Minibinder design against a bacterial NadR/Ttd14 AAA domain-containing protein

Target sequence: MVRRYVITGAPGAGKTTLAEALRARGYPVVREAATDVIHESPELEGTGQPFLDRILATQQQRQREAAGEIQIFDRSPACTLALAEYLTAYGGPAPSEQLLRAAANDGTYQPTVFFVRLLGFIVATRARRISLEQSRHFERIHEAVYTRLGYRLVEIPPAPVDRRVEQVIAEIG

Starting binder sequence: MELYEAVQKVLDYIAKKYGPNMEIKNIYVYIESDTLVKIEVELNDGELDFEVEEIDGEYYVEELPPR

Structure prediction before any mutation:
């Protein structure tokens, strides 16, 4: 039986570093969709529903194509729901019915979700940076969404990446 | 370079030089290379700027002059 584990958390939590370290240890990792969508179709960022639709479609395609008995997903449709709820708070559209159905806890993903806590700093670029306050807001929304959907959150606290990897591996068995 | 460790070195430096009770609003890490980062520590009323370089597995913190 395929075991699909989600890694989630706010921007600045160090998820990408953790995911790559897990990949280096031999775990198949499915890359998060939103970053690729922004690179491939930057005009979609800030459009609301079209952006969310493209992220979801990419996530679903990657989930269908993923291989291996243990699979690690850098974010899931529940993360896309969290993004939609964040955008709604700032005047964006309500989450679509399609997104609500896709994010539902229907057994596609393991009931245990790795919740990567913020590290207390933001990796920034020359052009833009999110504040810690915004990151904490994202973190609260992500935590609320996954909890509401019935997932058990295994927190991955701030720590060097190798320790975080050990915590994930210990849970997976 | 392990970014968590680099930031901890900067926080240790700040605690030693400026005291342990400094209120930090944001910490921004700008990656310059595999072995070099710039770290901006935003305070409520200013900022401190640092460069951290990894040499042979050791981290060296340099506080940069104010802009």
């Amino acid at each position: 039986m395929v075991r699909r584990y989600v890694i989630t958390g706010a921007p600045g939590a160090g998820k990408t570093t953790l995911a790559e370290a897990l990949r280096a240890r031999g775990y198949p990792v499915v890359r998060e969709a939103a970053t690729d969508v922004i690179h491939e179709s930057p005009e979609l960022e800030g459009t609301g529903q079209p952006f969310l639709d493209r992220i979801l479609a990419t996530q679903q395609q990657r989930q269908r194509e993923a291989a291996g008995e243990i699979q690690i997903f850098d974010r899931s449709p529940a993360c896309t729901l969290a993004l939609a709820e964040y955008l709604t708070a700032y005047g964006g559209p309500a989450p679509s019915e399609q997104l609500l159905r896709a994010a539902a806890n229907d057994g596609t993903y393991q009931p245990t979700v790795f919740f990567v806590r913020l590290l207390g700093f933001i990796v920034a670029t020359r052009a833009r940076r999110i504040s810690l306050e915004q990151s904490r807001h994202f973190e609260r929304i992500h935590e609320a969404v996954y909890t509401r959907l019935g997932y058990r959150l295994v927190e991955i606290p701030p720590a060097p990446v190798d320790r975080r990897v050990e915590q994930v591996i210990a849970e997976i068995g | 370079m392990e970014l968590y460790e680099a930031v901890q070195k900067v926080l240790d430096y700040i605690a030693k030089k400026y005291g342990p009770n400094m209120e930090i609003k944001n910490i921004y890490v700008y990656i310059e290379s595999d072995t070099l980062v710039k770290i901006e520590v935003e305070l409520n009323d200013g900022e401190l700027d640092f460069e951290v370089e990894e040499i042979d597995g050791e981290y060296y913190v340099e506080e940069l002059p104010p802009r």

All structures and effects on binding described here are computed, and none has been measured.

1. E2D shortens Glu2, a binder loop residue that rests against the target's Pro160 and hydrogen-bonds to the backbone of Val161. The replacement is predicted to improve binding, and this mutant becomes the working design. Asp2 keeps both interactions, and the binder's Glu5 now reaches Pro160 too. The shorter side chain may hold the hydrogen bond with less loss of flexibility.

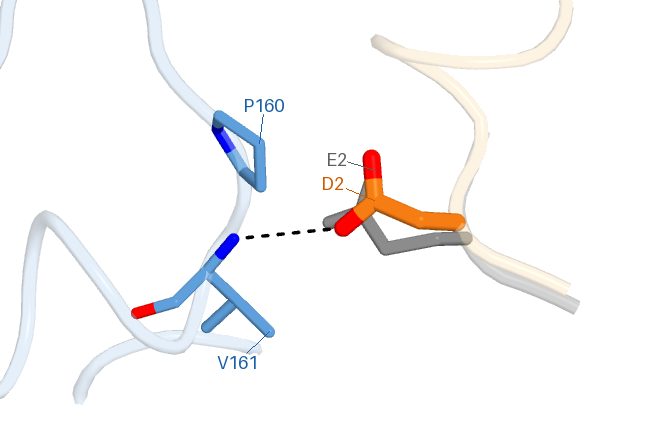
E2D beside Pro160 and Val161, with the old side chain in gray, the new one in orange and target residues in blue. In every panel, a dashed line is a polar contact in that particular model; the text goes by what most predictions agree on, which may be fewer bonds.

2. Y28F removes the hydroxyl from Tyr28, which sits on the binder's first strand against the target's Ile122, Ala124 and Arg129. Predicted binding is essentially unchanged, so Tyr28 stays. Phenylalanine touches the same residues, suggesting that the ring does the work.

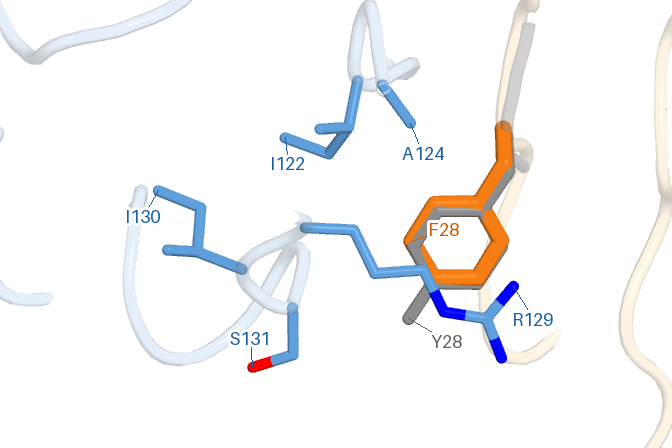
Y28F with target residues Ile122, Ala124 and Arg129.

3. L3R puts a positive charge in the binder's first helix, where Leu3 contacts the target's Phe121. The prediction shows no real difference, and Leu3 is kept. Arg3 still meets Phe121, probably through its aliphatic stem, while the binder's Val29 gains a contact with Val123.

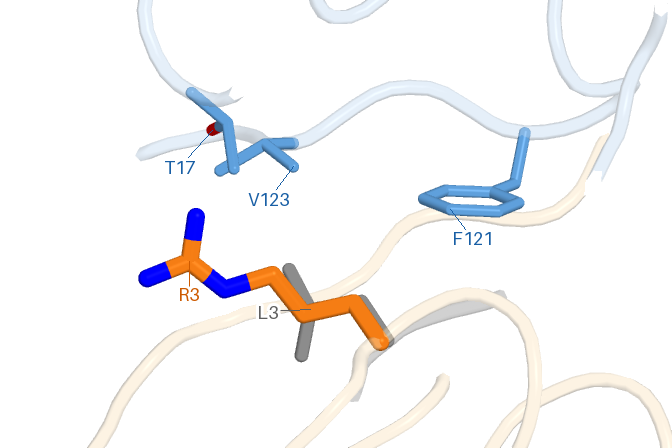
L3R with target residues Thr17, Phe121 and Val123.

4. Y28W and V29A are made together. Tyr28 lies against the target's Ile122, Ala124 and Arg129, while Val29 touches Phe121 and forms backbone hydrogen bonds with Ile122 and Ala124. The mutant comes out ahead in the prediction, and both replacements enter the working design. The two positions keep their contacts, and Trp28 adds a hydrogen bond to the backbone of the target's Ile130. The target's Val123 now meets the binder's Leu3 instead of Ile31. This mutant alone cannot apportion the gain between the replacements.

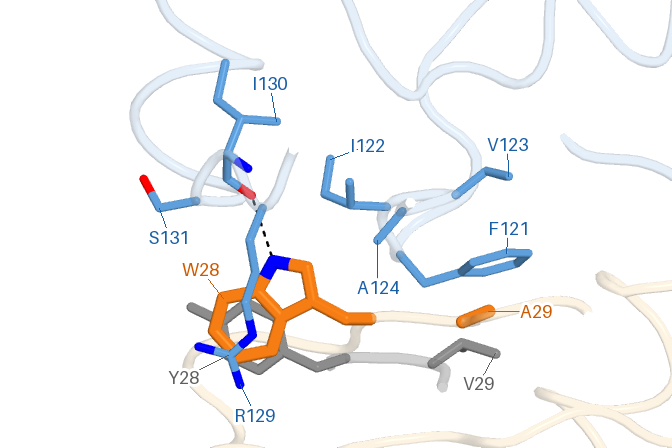
Y28W and V29A with target residues Phe121 to Ala124, Arg129 and Ile130.

5. I31T places a smaller, polar residue on the binder's first strand, where Ile31 no longer has a stable contact with the target. It is predicted to strengthen binding and is carried forward. Thr31 has no lasting contact either, so the contacts leave the gain unexplained.

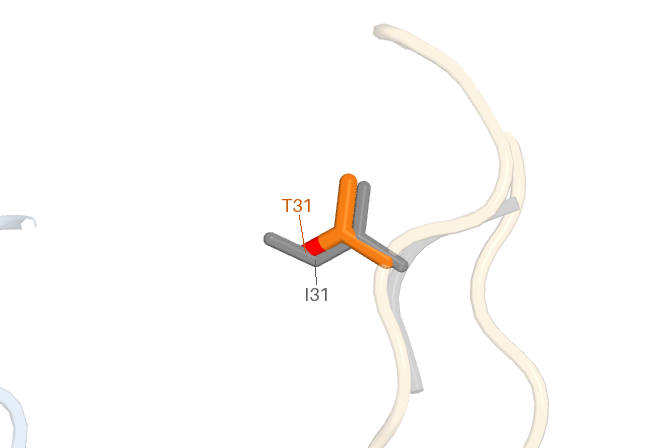
I31T, with no target residue near enough to be drawn.

6. N26F replaces the binder's Asn26, a first-strand residue that touches the target's Ser131 and hydrogen-bonds to the backbone of Leu132. Predicted binding is greatly weakened, and Asn26 stays. Phe26 leans on Leu132 but loses the hydrogen bond and the Ser131 contact. A nonpolar ring seems a poor partner for this stretch of polar backbone.

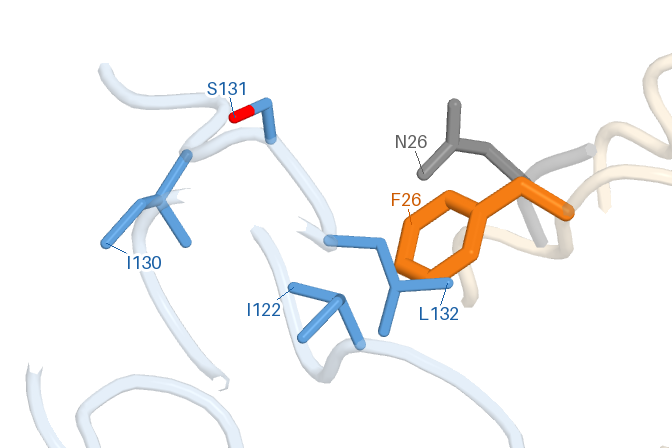
N26F with target residues Ile130, Ser131 and Leu132.

7. W28Y restores tyrosine where the binder's Trp28 contacts the target's Ile122, Ala124 and Arg129 and hydrogen-bonds to Ile130. This mutant comes out behind in the prediction and is dropped. Tyr28 retains the packing but not the hydrogen bond, and the binder's Asn26 loses touch with Ser131. Tryptophan therefore helps in its own right, probably because its indole NH can reach the target's backbone.

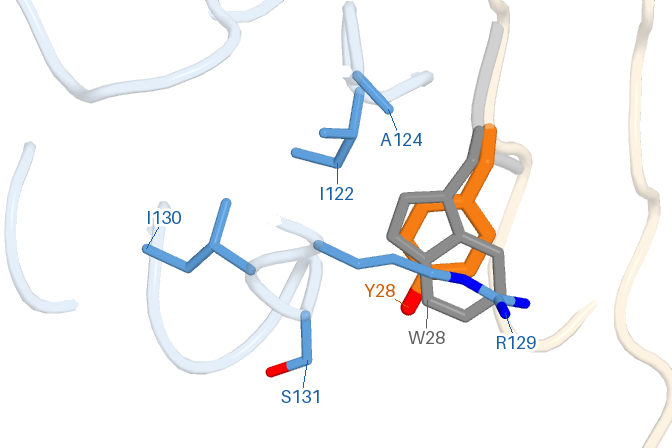
W28Y with target residues Ile122, Ala124, Arg129, Ile130 and Ser131.

8. A29I enlarges the binder's Ala29, which touches the target's Phe121 and pairs through its backbone with Ile122 and Ala124. The replacement is predicted to impair binding, so Ala29 remains. Ile29 keeps these interactions and adds Val123, but the binder's Leu3 loses Phe121, and a salt bridge that the working design makes between its Glu32 and the target's Arg126 disappears. The extra bulk may shift how the binder sits.

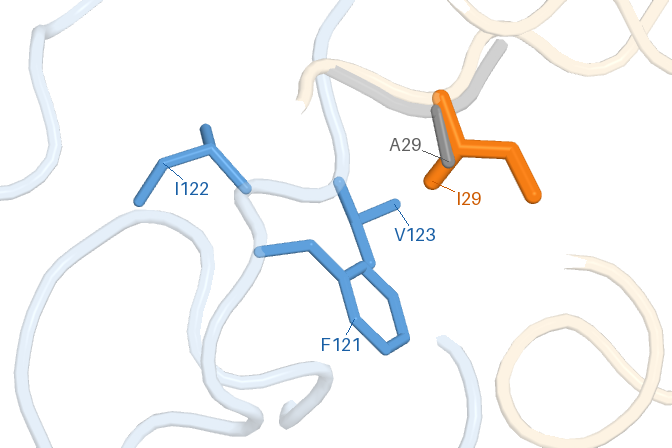
A29I with target residues Phe121, Ile122 and Val123.

9. E5I swaps the binder's Glu5, a first-helix residue touching the target's Pro160, for a branched hydrophobic one. The predicted effect is negligible, and the working design stands. Ile5 also touches Pro160, a contact that apparently does not depend on charge.

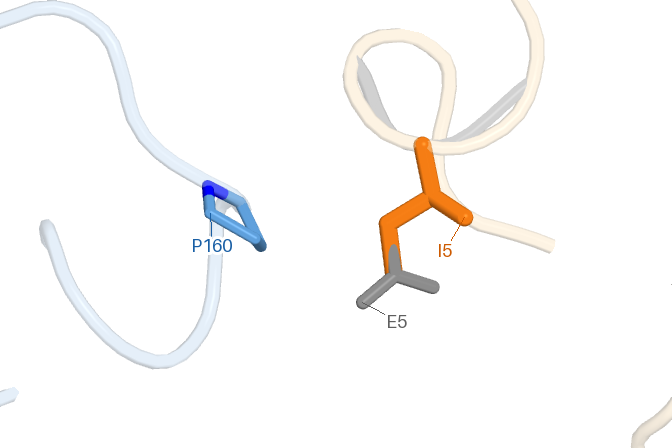
E5I beside the target's Pro160.

10. A29K introduces a long, charged side chain at the binder's Ala29, next to the target's Phe121 and within the backbone pairing with Ile122 and Ala124. It is predicted to impair binding severely and is discarded. The mutant has no reliably placed complex, so its contacts cannot be read. Lysine is plausibly both too large and too polar for this hydrophobic spot.

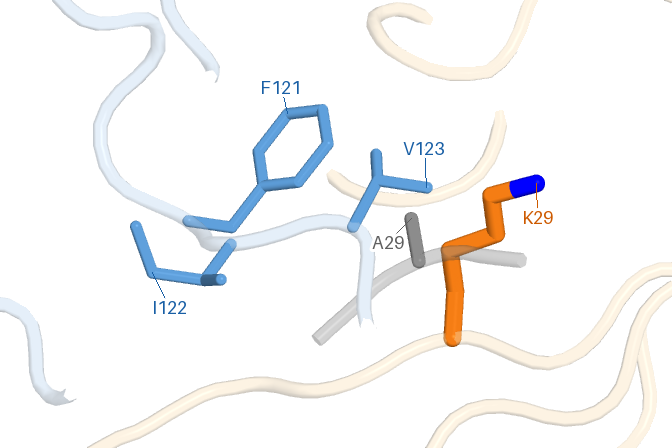
A29K with target residues Phe121, Ile122 and Val123.

11. W28F puts a plain phenyl ring in place of the binder's Trp28, which lies on the target's Ile122, Ala124 and Arg129 and bonds to the Ile130 backbone. The mutant falls behind in the prediction, and Trp28 is retained. Phe28 has the same packing partners but cannot donate the hydrogen bond. Its resemblance to tyrosine again points to that bond, perhaps along with the larger ring, as tryptophan's advantage.

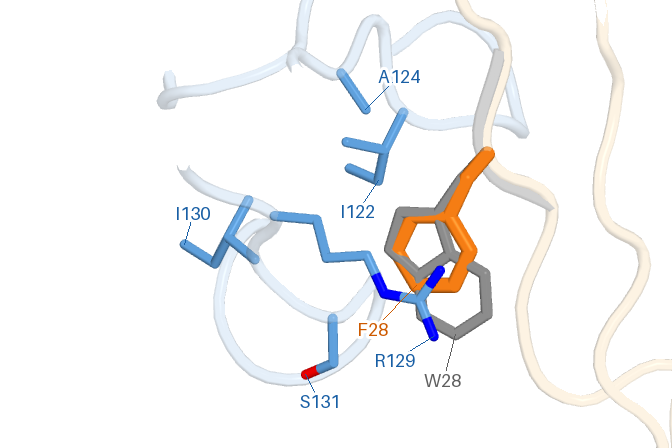
W28F with target residues Ile122, Ala124, Arg129 and Ile130.

12. E5M offers the target's Pro160 a flexible, nonpolar neighbor in place of the binder's Glu5. Predicted binding stays about level, and the replacement is not adopted. Met5 preserves the contact, but added hydrophobicity seems to earn nothing here.

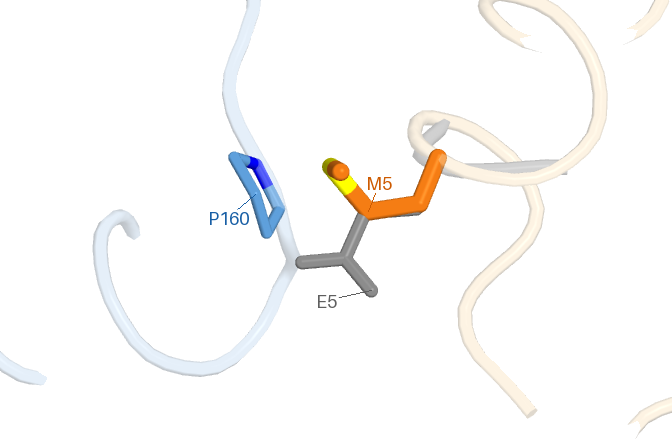
E5M beside the target's Pro160.

13. E5F and E32A remove negative charges from the binder's Glu5, which touches the target's Pro160, and from Glu32 on the first strand, which forms the salt bridge with Arg126. Together they make little predicted difference, and neither is kept. Phe5 contacts Pro160, Ala32 makes no stable contact, and the binder's Tyr4 loses its contact with Phe121. The salt bridge looks dispensable, although opposing effects could be canceling.

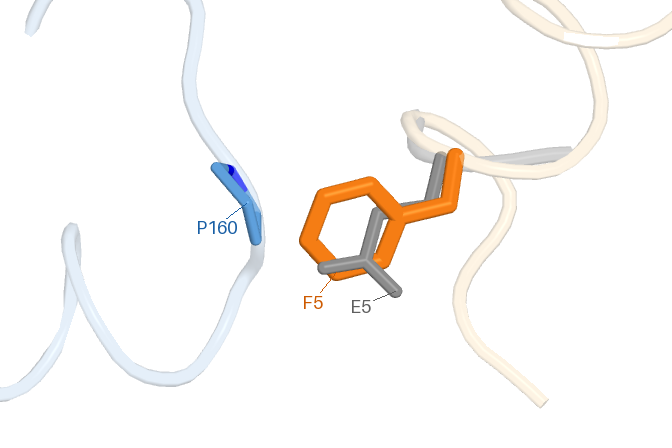
E5F beside the target's Pro160.

14. A29F brings an aromatic ring to the binder's Ala29, which contacts the target's Phe121 and pairs with Ile122 and Ala124. The mutant comes out far behind in the prediction and is set aside. Phe29 maintains those interactions and reaches Val123, yet the binder's Tyr4 loses Phe121 and Glu32 loses Arg126. As with isoleucine, crowding probably costs more than the new contact returns.

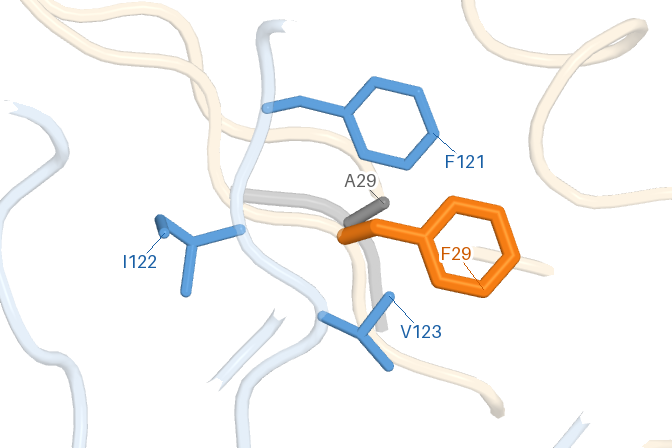
A29F with target residues Phe121, Ile122 and Val123.

15. Y4M replaces Tyr4 in the binder's first helix, whose ring contacts the target's Phe121, Pro158, Ala159 and Pro160. It is predicted to weaken binding, so Tyr4 stays. Met4 keeps all but Pro160. The binder's Glu5 also loses Pro160, and Asp2 loses its hydrogen bond to Val161. The broad ring likely holds this end of the helix against the proline-rich loop.

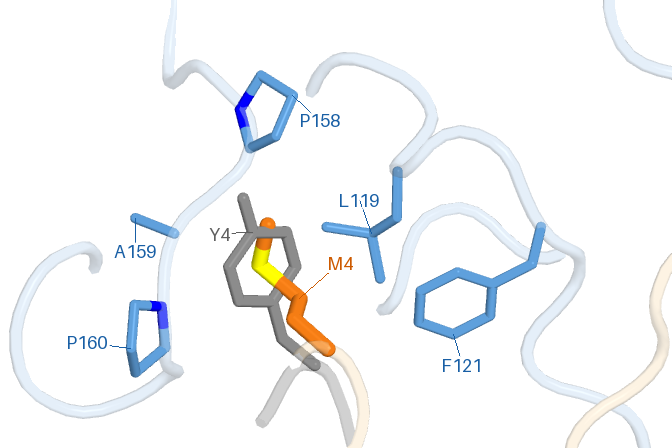
Y4M with target residues Phe121, Pro158, Ala159 and Pro160.

16. L3I moves the branch point of the binder's Leu3, which touches the target's Phe121 and Val123. The prediction barely moves, and Leu3 remains. Ile3 reaches the same residues, so the exact shape appears unimportant.

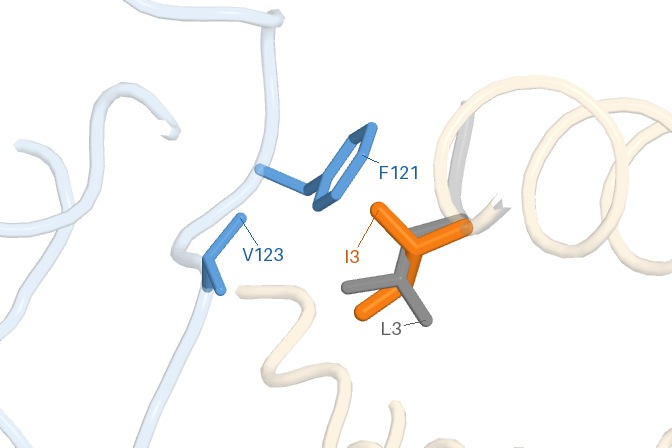
L3I with target residues Phe121 and Val123.

17. Y4I and N26S alter the binder's Tyr4, which contacts the target's Phe121 and Pro158 to Pro160, and Asn26, which touches Ser131 and bonds to Leu132. The pair is predicted to weaken binding sharply and is not carried forward. Ile4 reaches only Phe121 and Ala159, while Ser26 keeps the hydrogen bond but loses Ser131. As with Y4M, Asp2 and Glu5 lose their links to Val161 and Pro160. The binder's Tyr30 trades a hydrogen bond to Arg129 for packing, and its Glu40 and Arg67 approach the target's Arg126, giving a salt bridge and a like-charge pairing. Losing the ring probably contributes, but the replacements' effects cannot be separated.

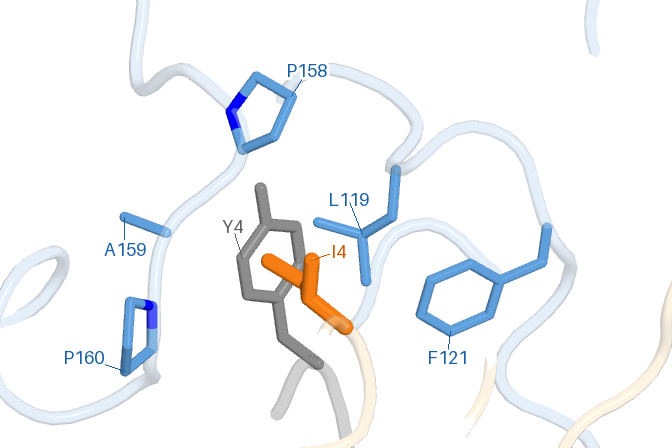
Y4I with target residues Phe121, Pro158, Ala159 and Pro160.

18. E32Y exchanges the binder's Glu32, the partner of the target's Arg126, for a neutral aromatic residue. Predicted binding is much the same, and Glu32 is kept. Tyr32 makes no persistent contact, further evidence that the salt bridge adds little.

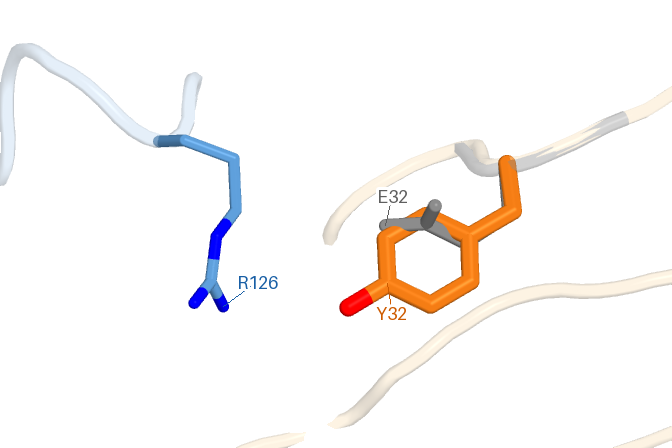
E32Y beside the target's Arg126.

The best design overall is mutant 5, which carries E2D, Y28W, V29A and I31T. It comes out far ahead of the starting binder in the prediction, with a confidently modelled interface.

Final binder sequence: MDLYEAVQKVLDYIAKKYGPNMEIKNIWAYTESDTLVKIEVELNDGELDFEVEEIDGEYYVEELPPR

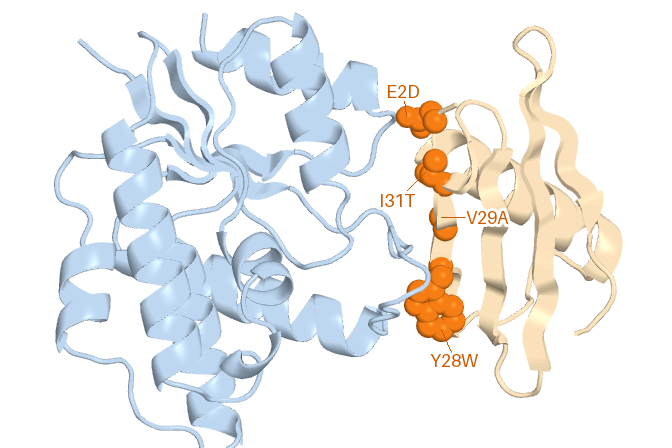
The final complex, with the target in pale blue, the binder in pale orange and side chains that differ from the start as orange spheres.

The predictions favor a binder whose first strand pairs, through positions 27 and 29, with the target's backbone at Ile122 and Ala124. Position 29 does best small, as alanine, while isoleucine and especially phenylalanine or lysine should be avoided. Position 28 favors tryptophan, which combines packing with a hydrogen bond to the target's Ile130. Position 26 suits asparagine, which bonds to the Leu132 backbone, far better than phenylalanine. Threonine is preferred to isoleucine at 31, for reasons the contacts do not reveal.

On the helix side, the predictions favor tyrosine at position 4, spanning the target's Phe121 and Pro158 to Pro160, and aspartate at 2, bonding to Val161. Positions 3, 5 and 32 tolerate the replacements tried and gain nothing from them. The binder's Val7 and Ile27 against the target's Phe121, and its Tyr30 and Glu40 against Arg129, also line the interface, but their side-chain preferences are untested.